The target is a bacterial 2-iminobutanoate/2-iminopropanoate deaminase. The site lies almost entirely in its loops and combines a proline-rich stretch with polar and charged residues.

Target sequence: MTRKAFSSDRTPPPAGTYSVAIQAQGLIFLSGQTPRDVHNVRHGDKPFAEQARMALDNLQAAAEAAGSSLRDAVKVSVFLKNPADAKEFDAIYAGYVGDPPPARTLTQSNFAGFDIEVDAVLLARQA

Starting minibinder, 63 residues: SKFTPAEIETRLRAEHARLSAIGEAVYKKGIKLSKRESRELRRGWQRVFALMRKHGVVAPNPH

This is the structural model for those sequences.
């Protein structure tokens, strides 16, 4: 049993020791994504909704690099700088995930320069 | 050519700062990069982060 890492030109470049996506045992684990663009600029000056969409779009691009989609997510972890943003996040997020929705953790986290980080675990699609 | 670990770190942090300044100027001024320019900037980031990892230099924001 081996693991397979994936990369994408449509995600921000990894800024640390992590794979954008890694598959093992029929599951795909996605690294957390933030409102960072492909040129390594963080858009933390934007309204929360724009930051959330950028983070989720990055996460979707990572899923696609691994041959899957956020529609196939089974677990999502959400880290918010301001817990008051949870309702707005949920409304945006609903458009990215499948039915039934994934298992989810949503918690507060301290960040410098942006408001959200989000990761996911997906089902690998059958070859 | 030999660089000490401190010289390697200094050069990598300078390159990180240079790429950051380009990206911030593009973002703040709304400048659109050509497809080639965008790819070159992204490749620059890939190289500097790869070299930082190779030499044990922690990136300023590893998120």

The binder meets the site with two helices and a C-terminal loop. All structures and effects on binding described here are computed predictions, not laboratory measurements. Each round modifies the best design so far and is compared with it.

Round 1 introduces p.Arg42Glu and p.Trp45Ala in binder helix 2. Binder Arg42 hydrogen-bonds to the backbone of target Asp9, while Trp45 rests against target Pro13, His39 and Asn40 and bonds to the His39 backbone. The pair is predicted to impair binding severely and is discarded. No reliable complex emerges. An acid near Asp9 and the loss of the large indole ring could each be responsible.

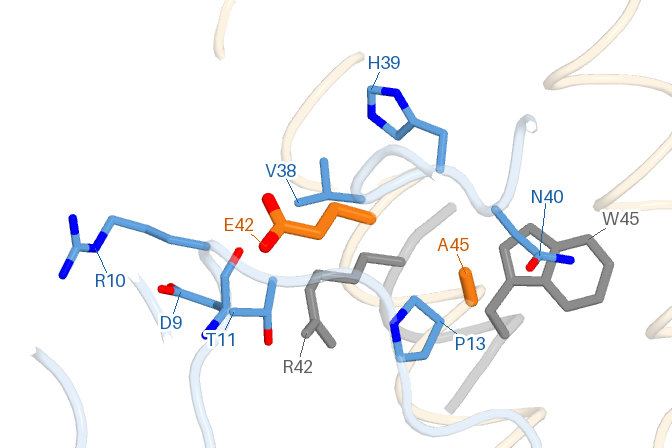
Binder p.Arg42Glu and p.Trp45Ala near target Asp9, Pro13, His39 and Asn40, with old side chains gray, new ones orange and target residues blue. The close-ups each come from a single predicted structure, whose polar contacts are dashed; a bond that most other predictions lack is treated as absent in the text.

Round 2 combines p.Leu41His in helix 2 with p.His63Gln at the C-terminus. Leu41 touches target His39. His63 contacts target Phe114, hydrogen-bonds to Glu117, and bonds through its backbone to target Arg36 and Arg42. Expected affinity is essentially unchanged, and neither mutation is kept. His41 adds a hydrogen bond to His39, whereas Gln63 makes only backbone bonds, to target Tyr18 and Arg36. A gain may offset a loss.

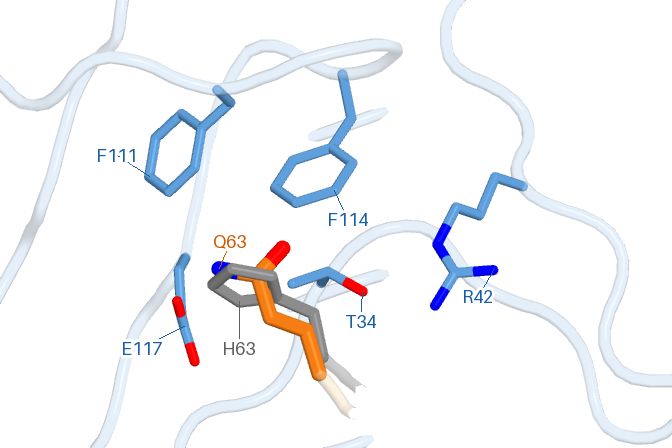
Binder p.His63Gln beside target Phe111, Phe114 and Glu117.

In round 3, p.Arg42Lys replaces the helix 2 arginine that lies against target Asp9 and bonds to its backbone. The mutation is expected to enhance affinity and is carried forward. Lys42 leaves Asp9 and settles against target Val38, suggesting that nonpolar contact with the valine is worth more than the original hydrogen bond.

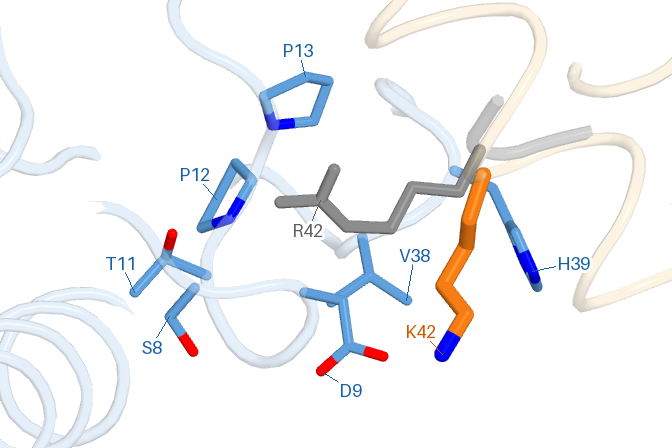
Binder p.Arg42Lys with target Asp9, Thr11 and Val38.

Round 4 tests p.Phe49Val in helix 2, where the phenyl ring covers target Pro13, Pro14, Ala15 and Asn40. This is predicted to impair binding, so Phe49 stays. Val49 reaches only Pro14, and binder Ser38 and Trp45 lose their hydrogen bonds to target His39. New contacts elsewhere, including binder Glu24 with target Val41, apparently cannot replace a broad ring lying against the prolines.

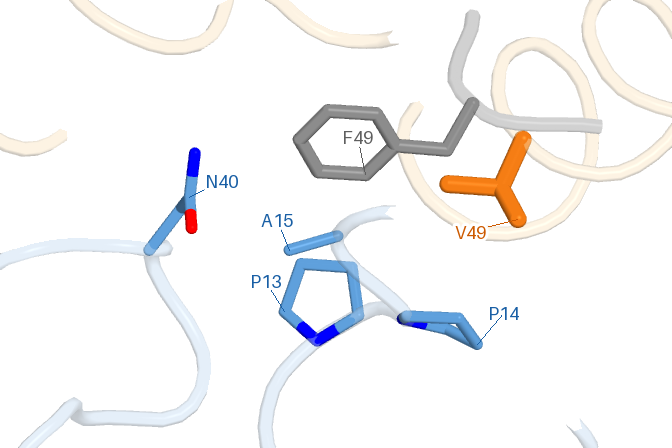
Binder p.Phe49Val facing target Pro13, Pro14, Ala15 and Asn40.

Round 5 pairs p.Lys28Tyr in helix 1 with p.Asn61Gln in the C-terminal loop. Lys28 has no persistent partner, while Asn61 lies against target Arg42 and bonds to it through its own backbone. A large reduction in affinity is expected, and both mutations are dropped. The binder can no longer be placed with confidence, so no contacts reveal whether the bulky tyrosine or the longer amide is the cause.

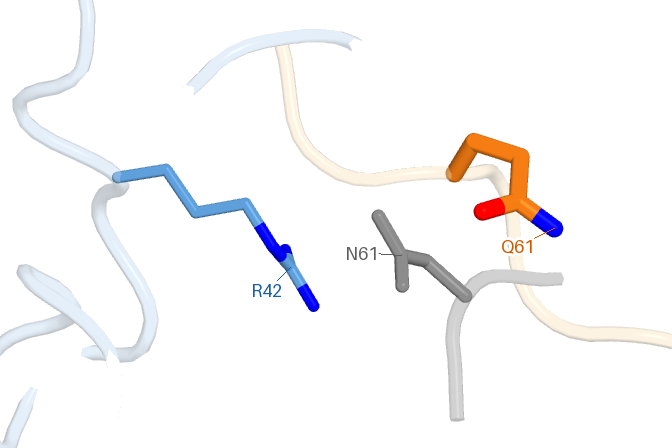
Binder p.Asn61Gln next to target Arg42.

Round 6 makes p.Tyr27Glu in helix 1 and p.Leu41Phe in helix 2. Tyr27 spans target Val41, His43, Asp45 and Lys46 and hydrogen-bonds to Asp45, and binder Leu41 contacts target His39. Together the mutations are predicted to impair binding greatly, and they are rejected. The bound arrangement is uncertain. Glutamate may be repelled by Asp45 and phenylalanine may crowd His39, but their effects cannot be separated.

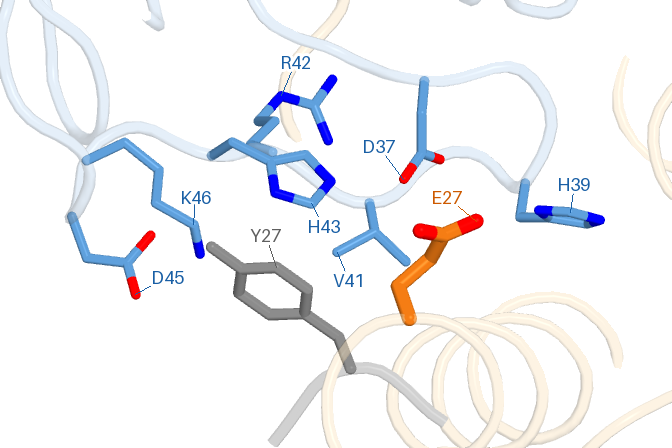
Binder p.Tyr27Glu among target Val41, His43, Asp45 and Lys46.

Round 7 changes the same tyrosine alone, with p.Tyr27Ser removing the ring that spans target Val41, His43, Asp45 and Lys46. The substitution is expected to reduce affinity and is not retained. Ser27 still touches Val41 and finds a hydrogen bond to target Asp37, but loses the other partners. Binder Val26 and Lys28 gain contacts as helix 2 loses some with target Val38 and His39. Serine is probably too short to cover this patch.

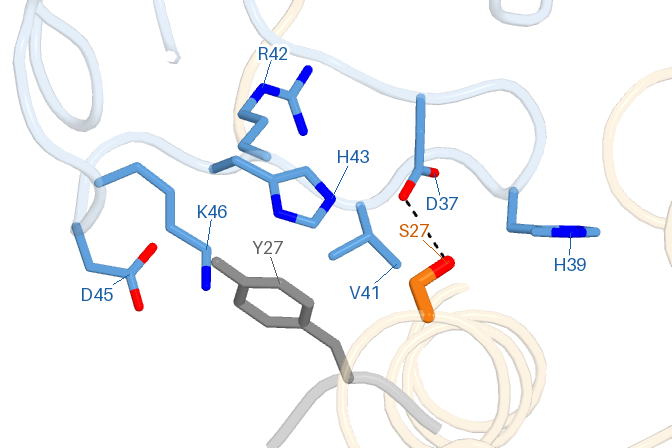
Binder p.Tyr27Ser with target Asp37, Val41, His43, Asp45 and Lys46.

In round 8, p.Phe49Ile puts a branched aliphatic chain in place of the ring over target Pro13, Pro14, Ala15 and Asn40. Predicted binding is strongly impaired, and Phe49 remains. Ile49 touches only Pro14, while helix 2 loses hydrogen bonds to target His39 and its contact with Val38. Hydrophobicity alone seems insufficient here, although the contacts do not clearly explain why isoleucine fares worse than valine.

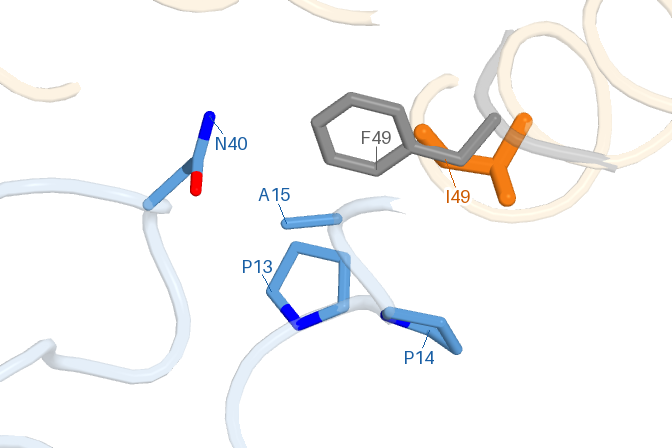
Binder p.Phe49Ile opposite target Pro13, Pro14, Ala15 and Asn40.

Round 9 places p.Ala17Lys at a helix 1 position with no stable contact to the target. It leaves predicted binding about the same and is not adopted. The lysine also finds no lasting partner, probably because it lies too far from the interface.

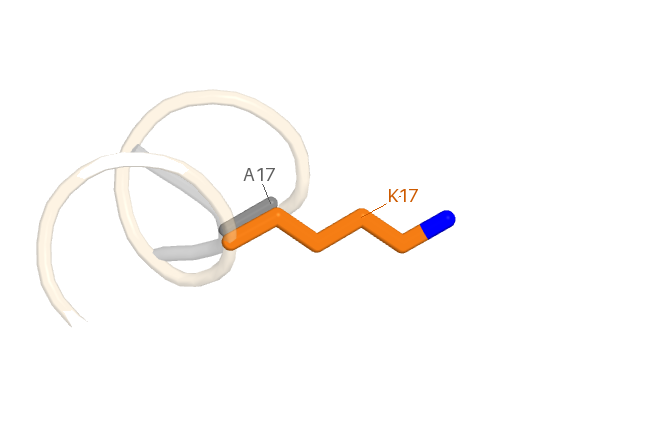
Binder p.Ala17Lys, with no target residue close enough to be drawn.

Round 10 applies p.Lys42His to the helix 2 lysine that leans on target Val38. The mutation is predicted to improve binding and joins the best design so far. His42 keeps Val38, contacts target Asp9 and hydrogen-bonds to the backbone of target Thr11. The compact imidazole appears to supply both the Val38 contact and a backbone bond, where lysine and arginine each supply just one.

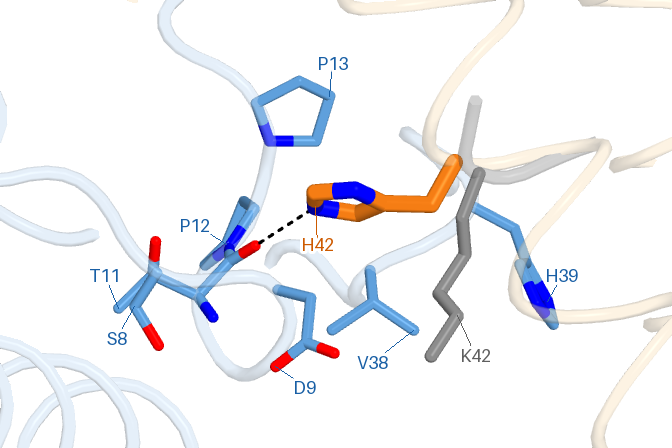
Binder p.Lys42His near target Asp9, Thr11, Pro13 and Val38.

Round 11 brings together p.Gly23Ser in helix 1 and p.Asn61Asp in the loop. Gly23 only grazes target His39 and Val41, and Asn61 contacts target Arg42. The combination is expected to enhance affinity, and both mutations are carried forward. Ser23 sits against His39 and hydrogen-bonds to its backbone, while Asp61 forms a salt bridge with target Arg42. Binder His63 gains packing against target Glu117 but loses its bond to Arg36, and binder Arg53 leaves target Thr17. Either new polar interaction could account for the benefit.

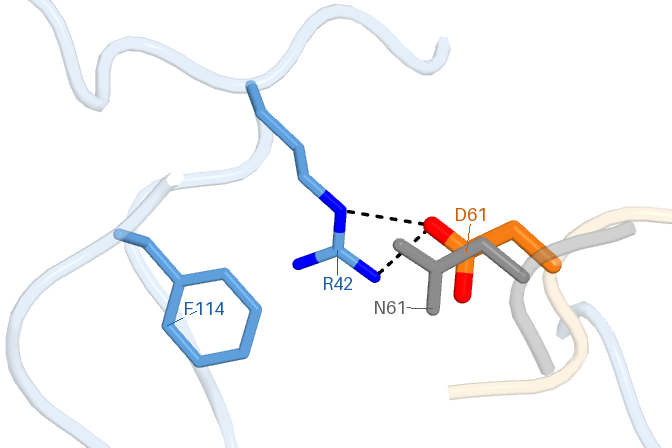
Binder p.Asn61Asp with target Arg42 and Phe114.

In round 12, p.Gln46Ala shortens a helix 2 residue in marginal contact with target Ser8, Asp9 and Pro13. Little change in affinity is expected, so Gln46 stays. Ala46 rests on Pro13, but binder Trp45 loses that contact and His63 its packing against target Glu117, which may leave no net gain.

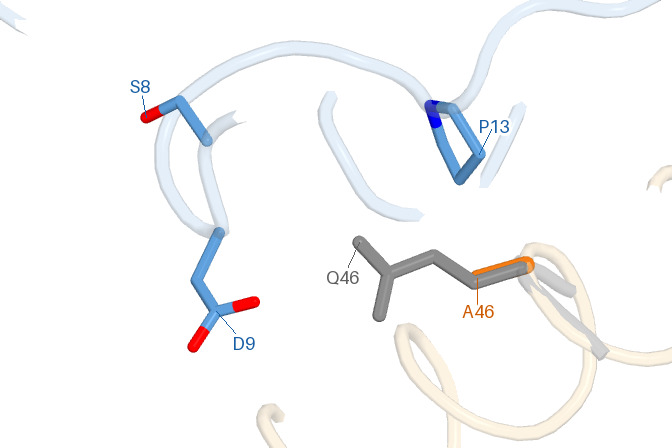
Binder p.Gln46Ala beside target Ser8, Asp9 and Pro13.

Round 13 introduces p.Ser23Leu and p.Phe49Thr, one in each helix. Ser23 bonds to the backbone of target His39, and Phe49 covers target Pro13, Pro14, Ala15 and Asn40. These mutations are expected to reduce affinity sharply and are set aside. The prediction gives no dependable binding geometry. Losing the ring is a plausible cause, given rounds 4 and 8, but leucine also adds bulk and lacks serine's hydroxyl.

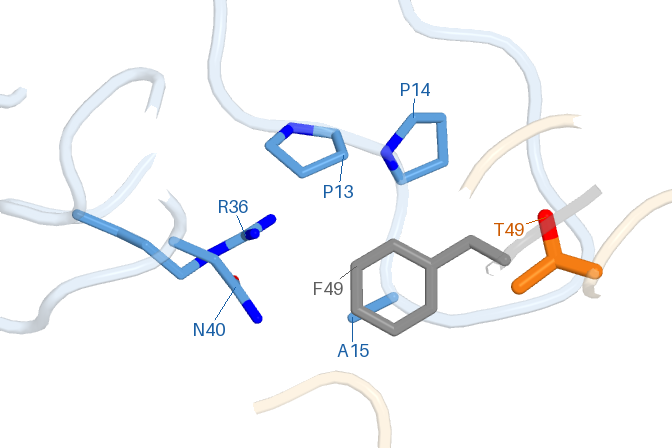
Binder p.Phe49Thr near target Pro13, Pro14, Ala15 and Asn40.

Round 14 tests p.Arg43Lys in helix 2, where the arginine makes no consistent contact with the target. Predicted binding holds roughly level, and Arg43 is retained. Lysine likewise stays unengaged and preserves the charge, so the interface probably registers little difference.

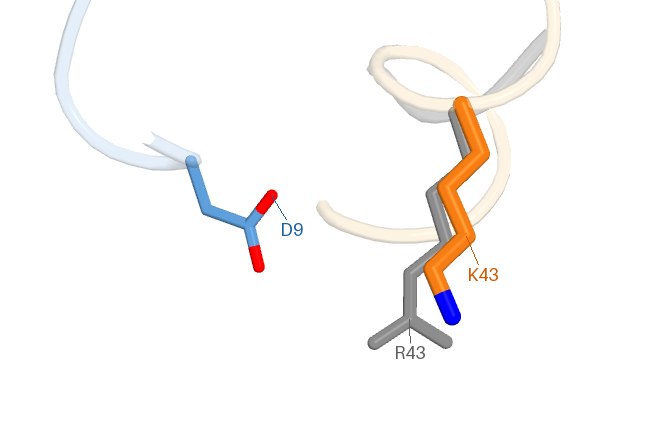
Binder p.Arg43Lys with target Asp9.

In round 15, p.Asp61Ala removes the loop carboxylate that pairs with target Arg42. The change is predicted to impair binding and is discarded. Ala61 scarcely reaches the arginine, and although binder Pro62 now touches it, His63 loses contact with target Phe111 and Phe114. The salt bridge may therefore also hold the C-terminus in place. This supports aspartate over alanine without settling how the gain in round 11 is shared.

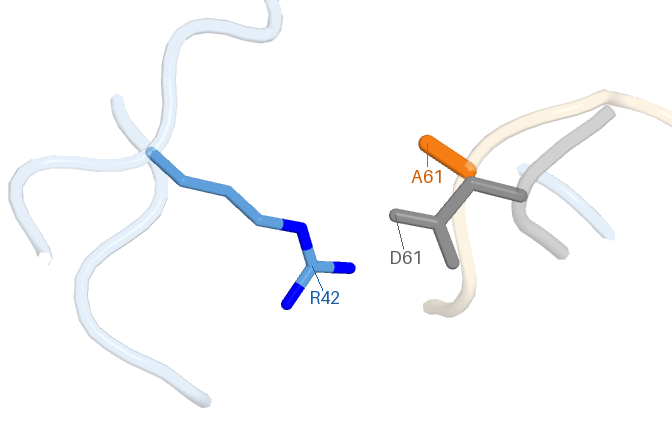
Binder p.Asp61Ala next to target Arg42.

Round 16 applies p.Phe49Ile to a design that now carries Ser23, His42 and Asp61, with Phe49 still over target Pro13, Pro14, Ala15 and Asn40. Expected affinity is again greatly reduced, and the mutation is rejected. Ile49 this time reaches both prolines and Ala15, but not Asn40, and binder Arg53 loses its bond to the Pro14 backbone and its packing against target Gly16. Touching most of the same residues does not seem to substitute for a flat aromatic face.

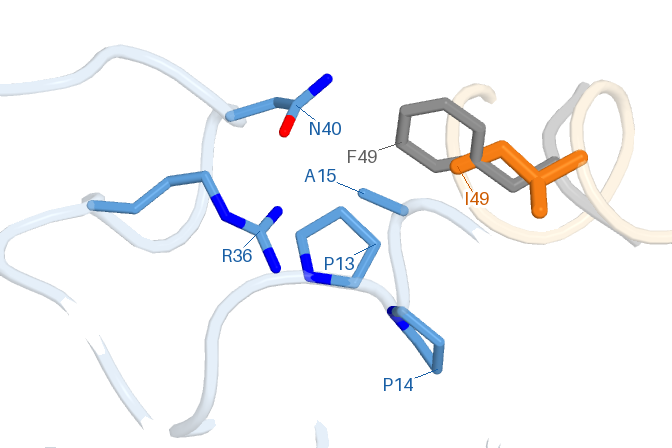
Binder p.Phe49Ile with target Pro13, Pro14, Ala15, Arg36 and Asn40.

Round 17 combines p.Gln46Val in helix 2 with p.Ala59Ser in the loop. Gln46 brushes target Ser8, Asp9 and Pro13, and Ala59 lightly touches target Ala15. No appreciable effect on binding is predicted, and neither is kept. Val46 contacts Pro13, Ser59 remains peripheral, and binder Arg43 gains a salt bridge to Asp9. The contacts do not explain why these additions bring no benefit.

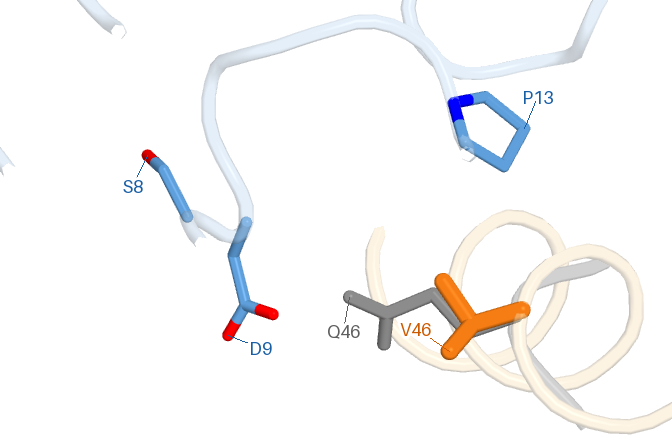
Binder p.Gln46Val near target Ser8, Asp9 and Pro13.

The best design overall is that of round 11, which differs from the start by p.Gly23Ser, p.Arg42His and p.Asn61Asp. Its interface is modelled with confidence, and it is predicted to bind far better than the starting design.

Final sequence: SKFTPAEIETRLRAEHARLSAISEAVYKKGIKLSKRESRELHRGWQRVFALMRKHGVVAPDPH

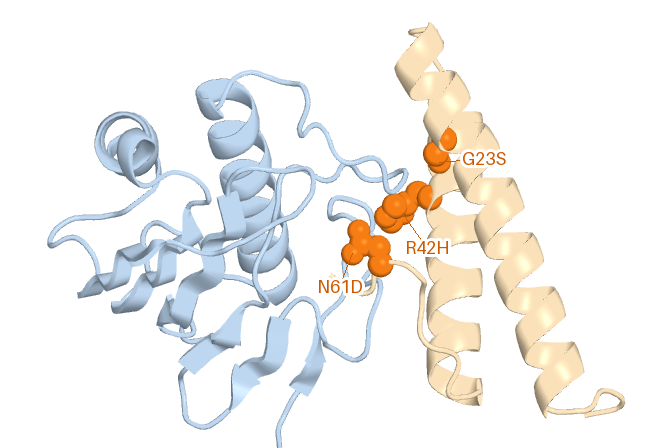
The whole final complex, with the target pale blue, the binder pale orange and the side chains that differ from the start as orange spheres.

The predictions favor a binder that lays aromatic side chains across this target's loops. Phe49 on the target's Pro13 to Ala15 stretch has the firmest support, followed by Tyr27 against target Val41, His43, Asp45 and Lys46. Binder Trp45 bridges target Pro13 and His39, although no single mutation isolates its contribution.

Around these rings, the favored binder has histidine at position 42, ahead of lysine and then arginine, to reach both target Val38 and the Thr11 backbone. It also combines a small hydrogen-bonding residue at 23, facing target His39, with aspartate at 61, facing target Arg42. The substitutions tried at binder positions 17, 43, 46 and 59 make little predicted difference. The predictions disfavor β-branched replacements for Phe49, shortening Tyr27 to serine and removing the carboxylate at 61. Glutamate at binder position 27 or 42, each near a target aspartate, also warrants caution, though that evidence comes only from paired mutations.